# A minibinder for a VapC family toxin

The target was the type II toxin-antitoxin system VapC family toxin from Methanobrevibacter woesei.

Target sequence: MIFLDSSYLIALMLKQDRNYKKASDLKTTIFNERIIINNTVLSEVLNSFNKYNSPNLEHNVNNMFKFDIDYLTEQDYKKALTYYRYYNTAINFSDCTILVTMNKYNTDKIVSFDSDFNKIKGIINISF

Starting binder sequence: VPADSPEGRRERRRRLVAEIIRLLDELIAAGDRDVDKFRILSEIQANRDAAGLERLIRRLRAR

Computed backbone of the complex, before any changes:
Amino acid sequence: MIFLDSSYLIALMLKQDRNYKKASDLKTTIFNERIIINNTVLSEVLNSFNKYNSPNLEHNVNNMFKFDIDYLTEQDYKKALTYYRYYNTAINFSDCTILVTMNKYNTDKIVSFDSDFNKIKGIINISF
Amino acid sequence: VPADSPEGRRERRRRLVAEIIRLLDELIAAGDRDVDKFRILSEIQANRDAAGLERLIRRLRAR
């Protein structure tokens, strides 16, 4: 199982993204495994759609809902706050929610173009 | 490796997924605006068995 960060999904969608080729080259490796995202990543990807061709917006939004999505509970946000305090805010709160989902689904694998995940012990960032 | 073993099933899935992604990339490069990258990638996730992936391949080849 692999967690997909928004930076990967955005790069996969935008030909002009600096990481488009790298994101595209990783598709076979990544999509051979089960994929998980959370509602933090969902919201970040949806927010990026203003950079896309507008005629396909509703269709692209509906296709994001076809992924397996961890919809975080209030208790999950309390756990994310615990991570946020433990790292002394060095990891932003959005990324702390990703750690919550990864722990819930027993995965240590992420795909992210954010190097901050490389600093977390026990996490394997496949893009690096 | 026996084709019906867990390892044989994983190897077959890997080949079918690689073919789906190859077909997807060809359709995108050809300018097919009706093919949806995220829909196809999500269908790979929804299809747990080889039969579902083979149906997806036939659909992509028919475009």

All structures and binding outcomes were computed predictions, not measurements.

## The two helices and their connecting loop

The first design changed binder arginine 14 to asparagine, aspartate 25 to asparagine, aspartate 36 to glutamate and leucine 41 to alanine. On the target, Arg14 had touched Asn32, Asp25 had salt-bridged Lys27, Asp36 had hydrogen-bonded to His59 and Asn63, and Leu41 had rested against Lys27 and Phe31. Predicted affinity declined sharply relative to the starting baseline. No reliable pose emerged, so the cause remained unclear.

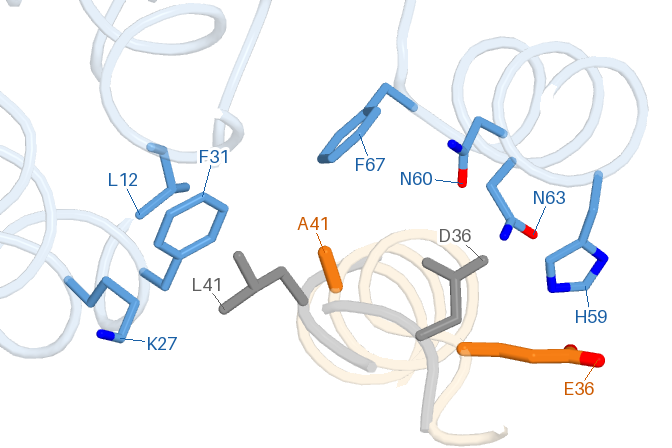
Leucine 41 to alanine and aspartate 36 to glutamate, overlaid on the baseline pose near target Phe31 and His59, with old side chains gray, new ones orange and target residues blue. Each close-up shows one of several predicted models, with close polar atoms joined by dashes; the text follows the consensus of the predictions, so the two can differ.

Next came arginine 13 to tyrosine, aspartate 25 to glutamate, isoleucine 28 to leucine and serine 42 to alanine. Besides Asp25's salt bridge, Arg13 had grazed target Phe31 and Asn32, and Ser42 had met target Lys66 and Phe67; Ile28 lacked a steady partner. The change greatly hurt predicted binding. The binder could not be placed confidently, leaving no contacts to interpret.

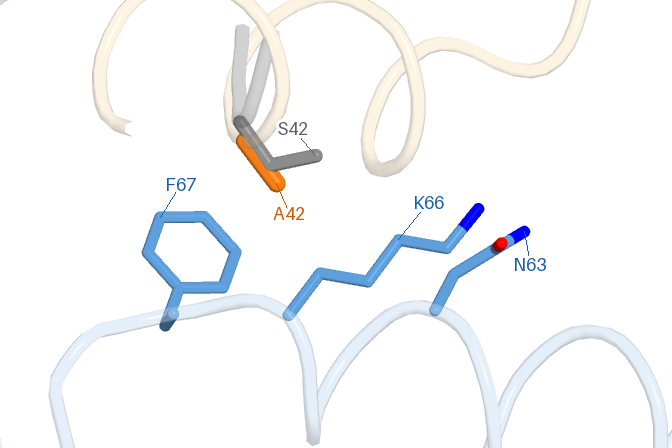
Serine 42 to alanine beside target Asn63, Lys66 and Phe67.

Another design combined arginine 13 to valine, phenylalanine 38 to methionine and isoleucine 44 to valine. Phe38 had nestled among target Leu9, Leu12, Met13 and Met64, while the others made glancing contacts. Versus the baseline, it was predicted to bind about equally well and was not kept. Met38 touched target Met13 and Phe67, suggesting that this hydrophobic patch did not require a ring.

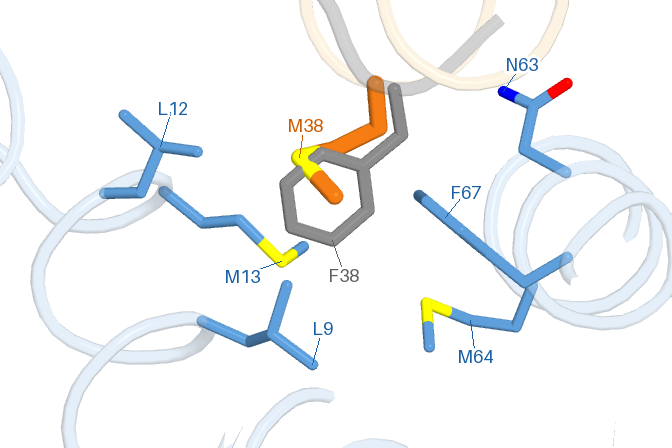
Phenylalanine 38 to methionine near target Met13, Met64 and Phe67.

Aspartate 25 to glycine altered only the partner of target Lys27. With it applied, predicted binding went far down, and no dependable pose remained. Glycine offers no charge and destabilizes helices, and either effect could have been responsible.

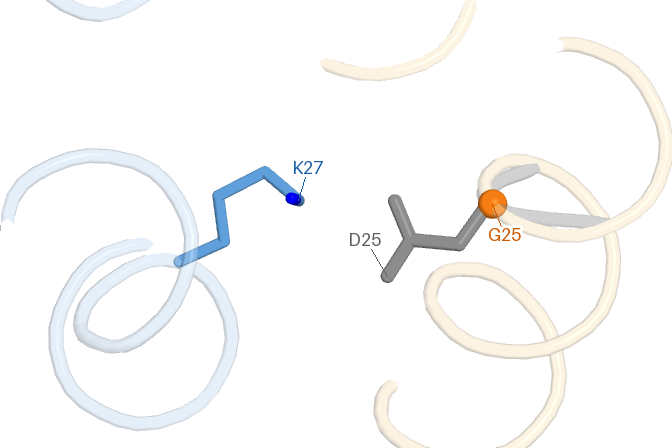
Aspartate 25 to glycine, overlaid on the baseline pose beside target Lys27.

The binder was then changed by arginine 39 to lysine, leucine 41 to alanine, serine 42 to histidine and glutamine 45 to serine. Alongside the Leu41 and Ser42 contacts, Arg39 had touched target Asn63, and Gln45 had hydrogen-bonded to the target backbone at Glu33 and Ile35. What followed was severe predicted impairment, with no trustworthy pose. Shortening Leu41 and Gln45 may have removed important anchors.

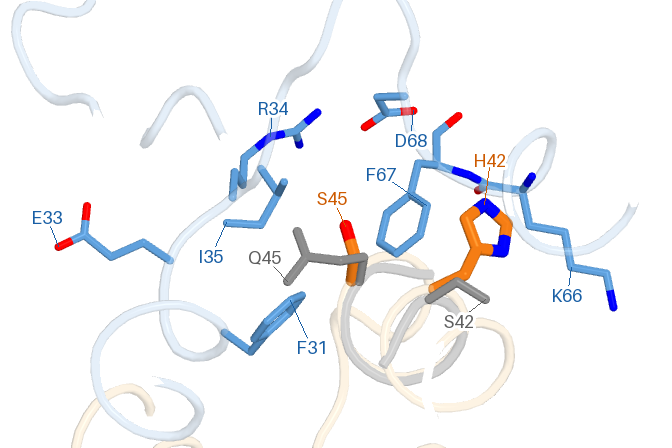
Glutamine 45 to serine and serine 42 to histidine, overlaid on the baseline pose near target Glu33, Ile35 and Phe67.

## Around target Leu12 and Phe31

The next design carried isoleucine 28 to glutamate, lysine 37 to tryptophan and serine 42 to alanine. Ile28 had lacked a partner, Lys37 had hydrogen-bonded to target Leu12's backbone, and Ser42 had met target Lys66 and Phe67. Computed affinity improved greatly, and this became the baseline. Glu28 salt-bridged target Lys15 and hydrogen-bonded to Tyr20, Trp37 lay against target Leu12, Lys27 and Phe31, and Ala42 met target Asn63, Lys66 and Phe67. The new charge pair and broad nonpolar ring plausibly both contributed, though neither was tested alone.

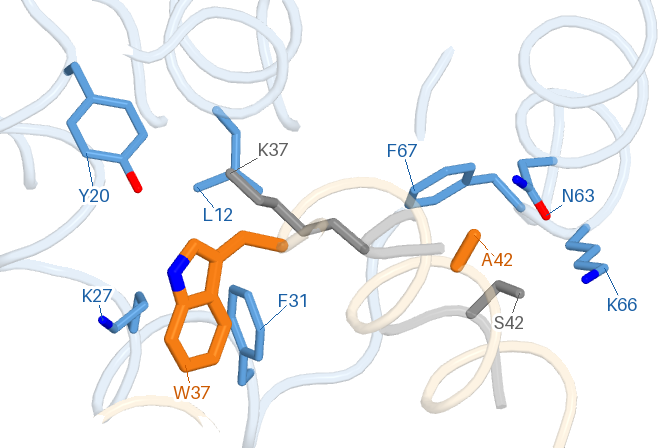
Lysine 37 to tryptophan and serine 42 to alanine with target Leu12, Lys27, Phe31 and Phe67.

Valine 17 to asparagine, isoleucine 21 to tryptophan and tryptophan 37 to valine replaced three residues that had all touched target Phe31. The change badly hurt modelled binding. Asn17 hydrogen-bonded to target Asn32 and Phe31's backbone, but Trp21 and Val37 both missed Phe31. Polar contacts apparently could not repay the lost hydrophobic cover.

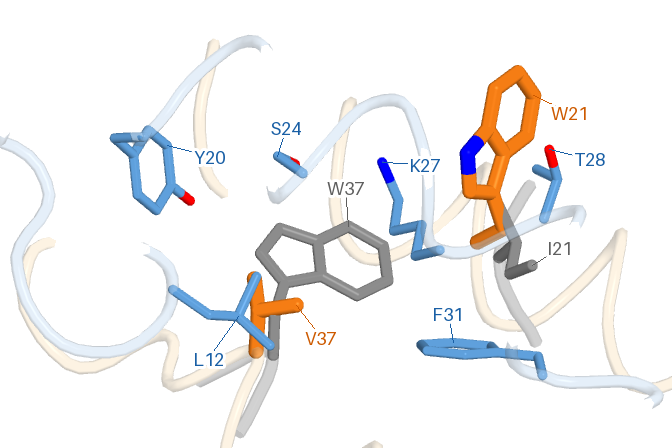
Tryptophan 37 to valine and isoleucine 21 to tryptophan near target Leu12, Thr28 and Phe31.

Arginine 13 to glutamate and isoleucine 40 to lysine, at positions with little or no target contact, accompanied leucine 41 to isoleucine and alanine 42 to glycine. Leu41 had touched target Leu12, Phe31 and Phe67, sharing Phe67 with Ala42. Versus the baseline, this design was expected to bind far worse. Ile41 traded target Leu12 for Ile35, and Gly42 scarcely reached the target. Altered branching and a missing methyl group may have loosened the fit.

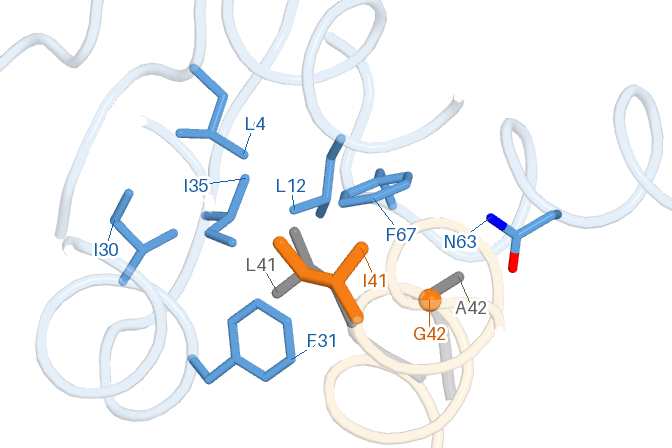
Leucine 41 to isoleucine and alanine 42 to glycine near target Leu12, Ile35 and Phe67.

## Along target His59 to Phe67

Arginine 39 to tyrosine replaced a side chain resting on target Asn63. With it applied, predicted binding stayed about flat, and the baseline stood. Tyr39 met target His59, and binder Glu43 salt-bridged target Lys66, but the new contacts brought no clear gain.

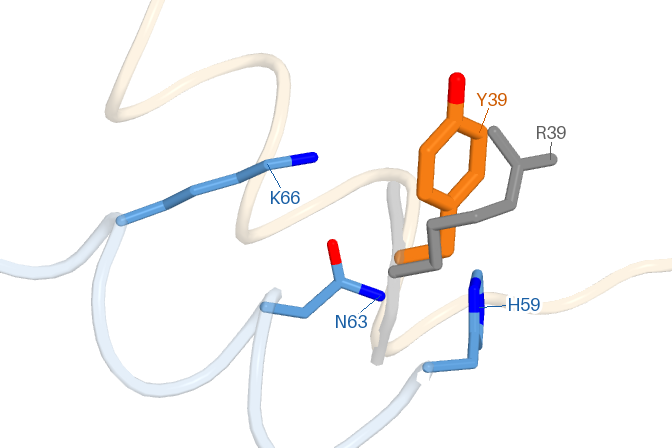
Arginine 39 to tyrosine beside target His59, Asn63 and Lys66.

The binder next received valine 17 to alanine, alanine 42 to isoleucine and alanine 46 to glycine. Val17 had touched target Phe31 and Asn32, and both alanines had touched target Lys66. The prediction showed no net effect, so none was kept. Ile42 retained alanine's partners, suggesting room for a larger group. Ala17 lost target Phe31, perhaps offset by a salt bridge from binder Arg14 to target Glu33.

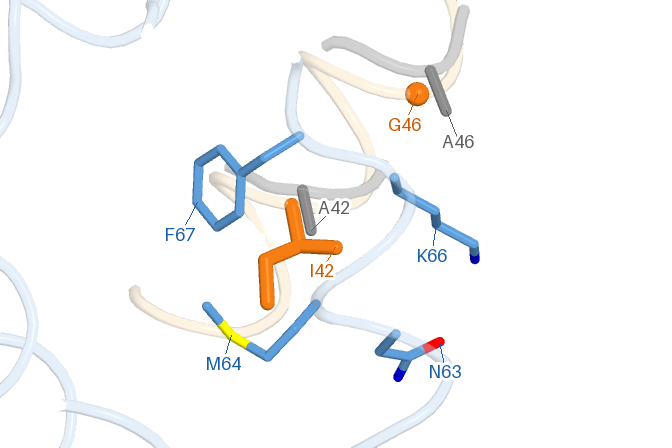
Alanine 42 to isoleucine and alanine 46 to glycine near target Asn63, Lys66 and Phe67.

## The target loops at Lys15 and Ile35

Aspartate 25 to tyrosine, tryptophan 37 to phenylalanine and glutamine 45 to tyrosine altered partners of target Lys27, Phe31 and Ile35, respectively. Modelled affinity fell far below the baseline. Tyr25 hydrogen-bonded to target Thr28 but made no salt bridge, Phe37 missed target Lys27 and Phe31, and Tyr45 bonded to the target backbone at Ile35 but not Glu33. Any of these losses could have mattered.

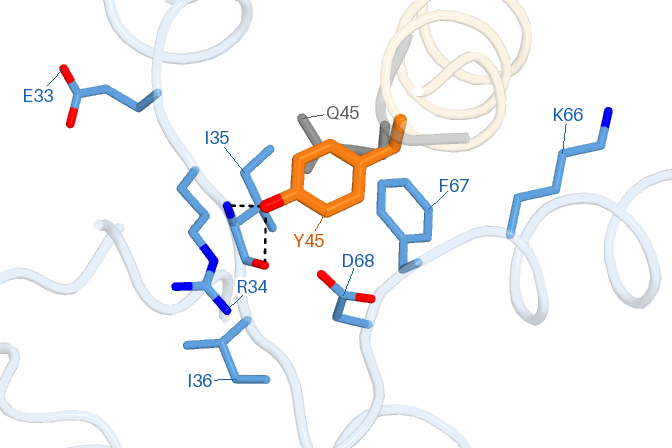
Glutamine 45 to tyrosine beside target Glu33, Arg34, Ile35 and Asp68.

Another design joined arginine 33 to glycine, valine 35 to leucine, arginine 39 to lysine and glutamate 43 to leucine. Arg33 and Val35 had brushed target Lys15, Arg39 had touched target Asn63, and Glu43 had grazed target Lys66. The change hurt predicted binding. Local contacts changed little, but binder Trp37 and Leu41 lost target Leu12 while binder Phe38 gained it, hinting at a shifted helix.

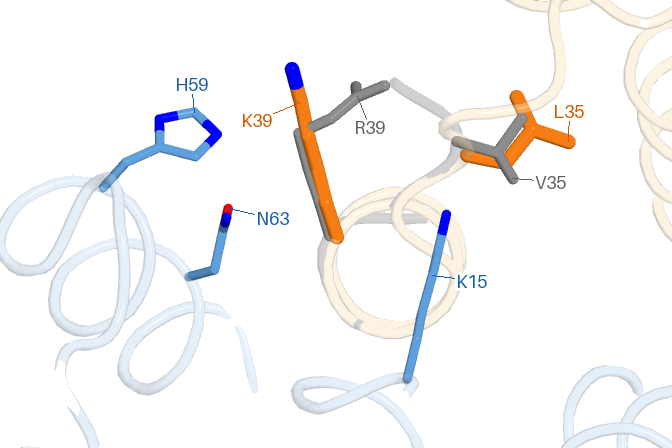
Arginine 39 to lysine and valine 35 to leucine with target Lys15, His59 and Asn63.

Tryptophan 37 to asparagine, arginine 39 to asparagine and glutamine 45 to phenylalanine replaced partners of target Phe31, Asn63 and Ile35, respectively. Versus the baseline, the design was predicted to bind worse. The asparagines hydrogen-bonded to target Tyr20 and Asn63, but Asn37 covered less surface and the Phe45 ring could not replace glutamine's hydrogen bonds. Those losses probably outweighed the gains.

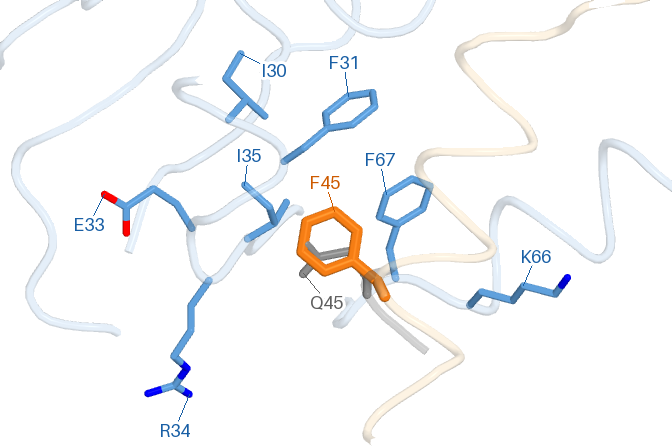
Glutamine 45 to phenylalanine near target Glu33, Ile35 and Phe67.

Then came valine 17 to isoleucine, arginine 33 to aspartate, phenylalanine 38 to leucine and arginine 39 to tyrosine. The old residues' target neighbors had included Phe31, Lys15, Met13 and Asn63, respectively. With these substitutions applied, predicted binding went up, making a new baseline. Asp33 salt-bridged target Lys15, Leu38 touched target Met13, Met64 and Phe67, and Tyr39 spanned target His59 and Asn63; Ile17 kept valine's partners. Reversing the charge beside a lysine was a plausible contributor, but only the tyrosine had been tested alone, with a neutral result.

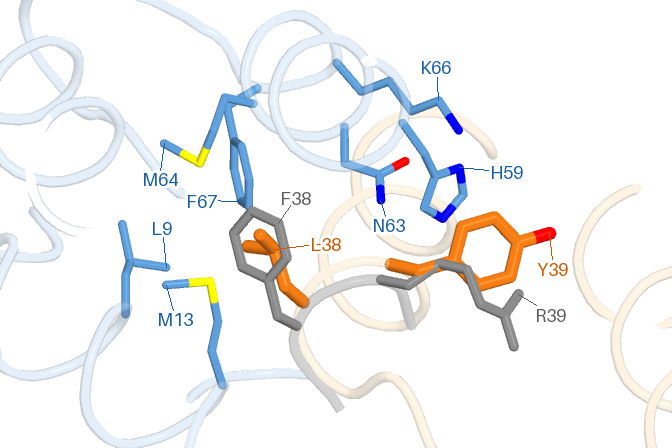
Phenylalanine 38 to leucine and arginine 39 to tyrosine near target Met13, His59, Asn63 and Met64.

## At and behind the interface edge

The binder was changed by glycine 8 to alanine, leucine 27 to isoleucine and isoleucine 40 to leucine. Only Ile40 had steadily touched the target, at Phe31. What followed was a large predicted impairment. Leu40 still touched target Phe31, and the contacts did not explain the drop.

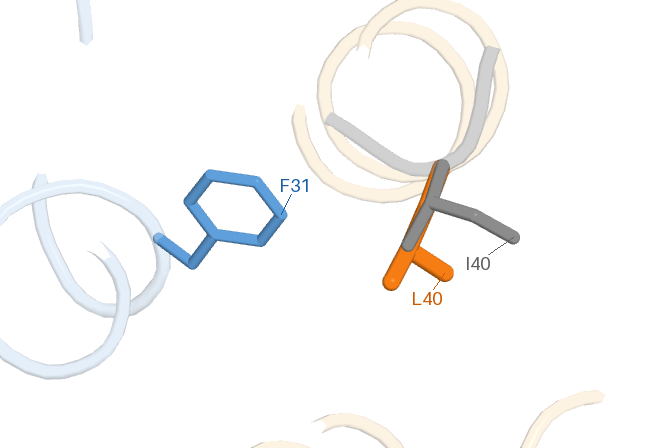
Isoleucine 40 to leucine beside target Phe31.

Leucine 24 to glycine removed a side chain with no steady target contact. Computed affinity improved over the baseline, and the substitution was kept. Gly24 also lacked a partner, but binder Ile21 gained target Thr28 and binder Leu38 gained target Asn63. Removing bulk may have let the helices settle differently.

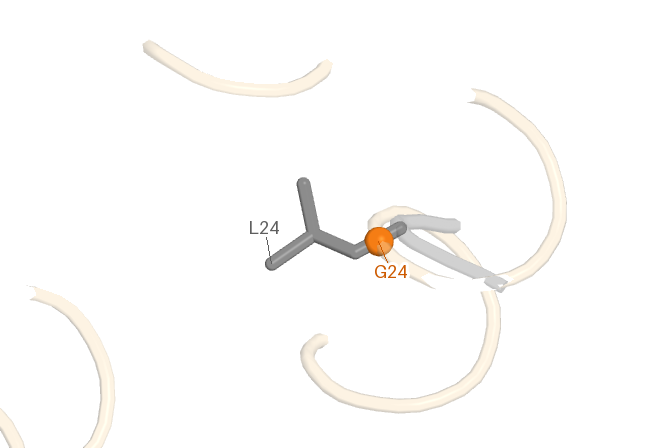
Leucine 24 to glycine, with no target residue close enough to draw.

## The whole interface

That design was the best overall, predicted to bind far better than the start. Its new residues were Ile17, Gly24, Glu28, Asp33, Trp37, Leu38, Tyr39 and Ala42.

Final binder sequence: VPADSPEGRRERRRRLIAEIIRLGDELEAAGDDDVDWLYILAEIQANRDAAGLERLIRRLRAR

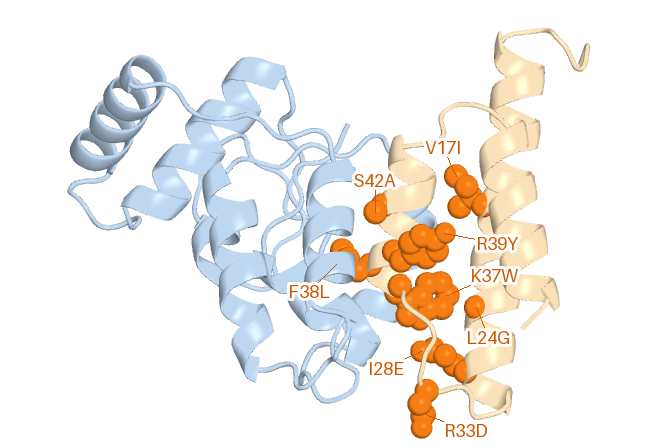
The final complex, with the target pale blue, the binder pale orange and side chains that differ from the start as orange spheres.

The predictions favored a hydrophobic center, with binder Ile17, Ile21, Trp37 and Leu41 covering the target around Leu12 and Phe31, and nonpolar residues at binder positions 38 and 42 beside target Phe67. Around it, they favored acidic binder residues at 25, 28 and 33 facing target Lys27 and Lys15, and binder Gln45 bonding to the target backbone.

They disfavored designs that replaced binder Asp25, Leu41 or Gln45, or shrank Trp37, although only Asp25 was tested alone. Even conservative substitutions at or behind the edge could together be costly, so an intact set of contacts did not guarantee good predicted binding.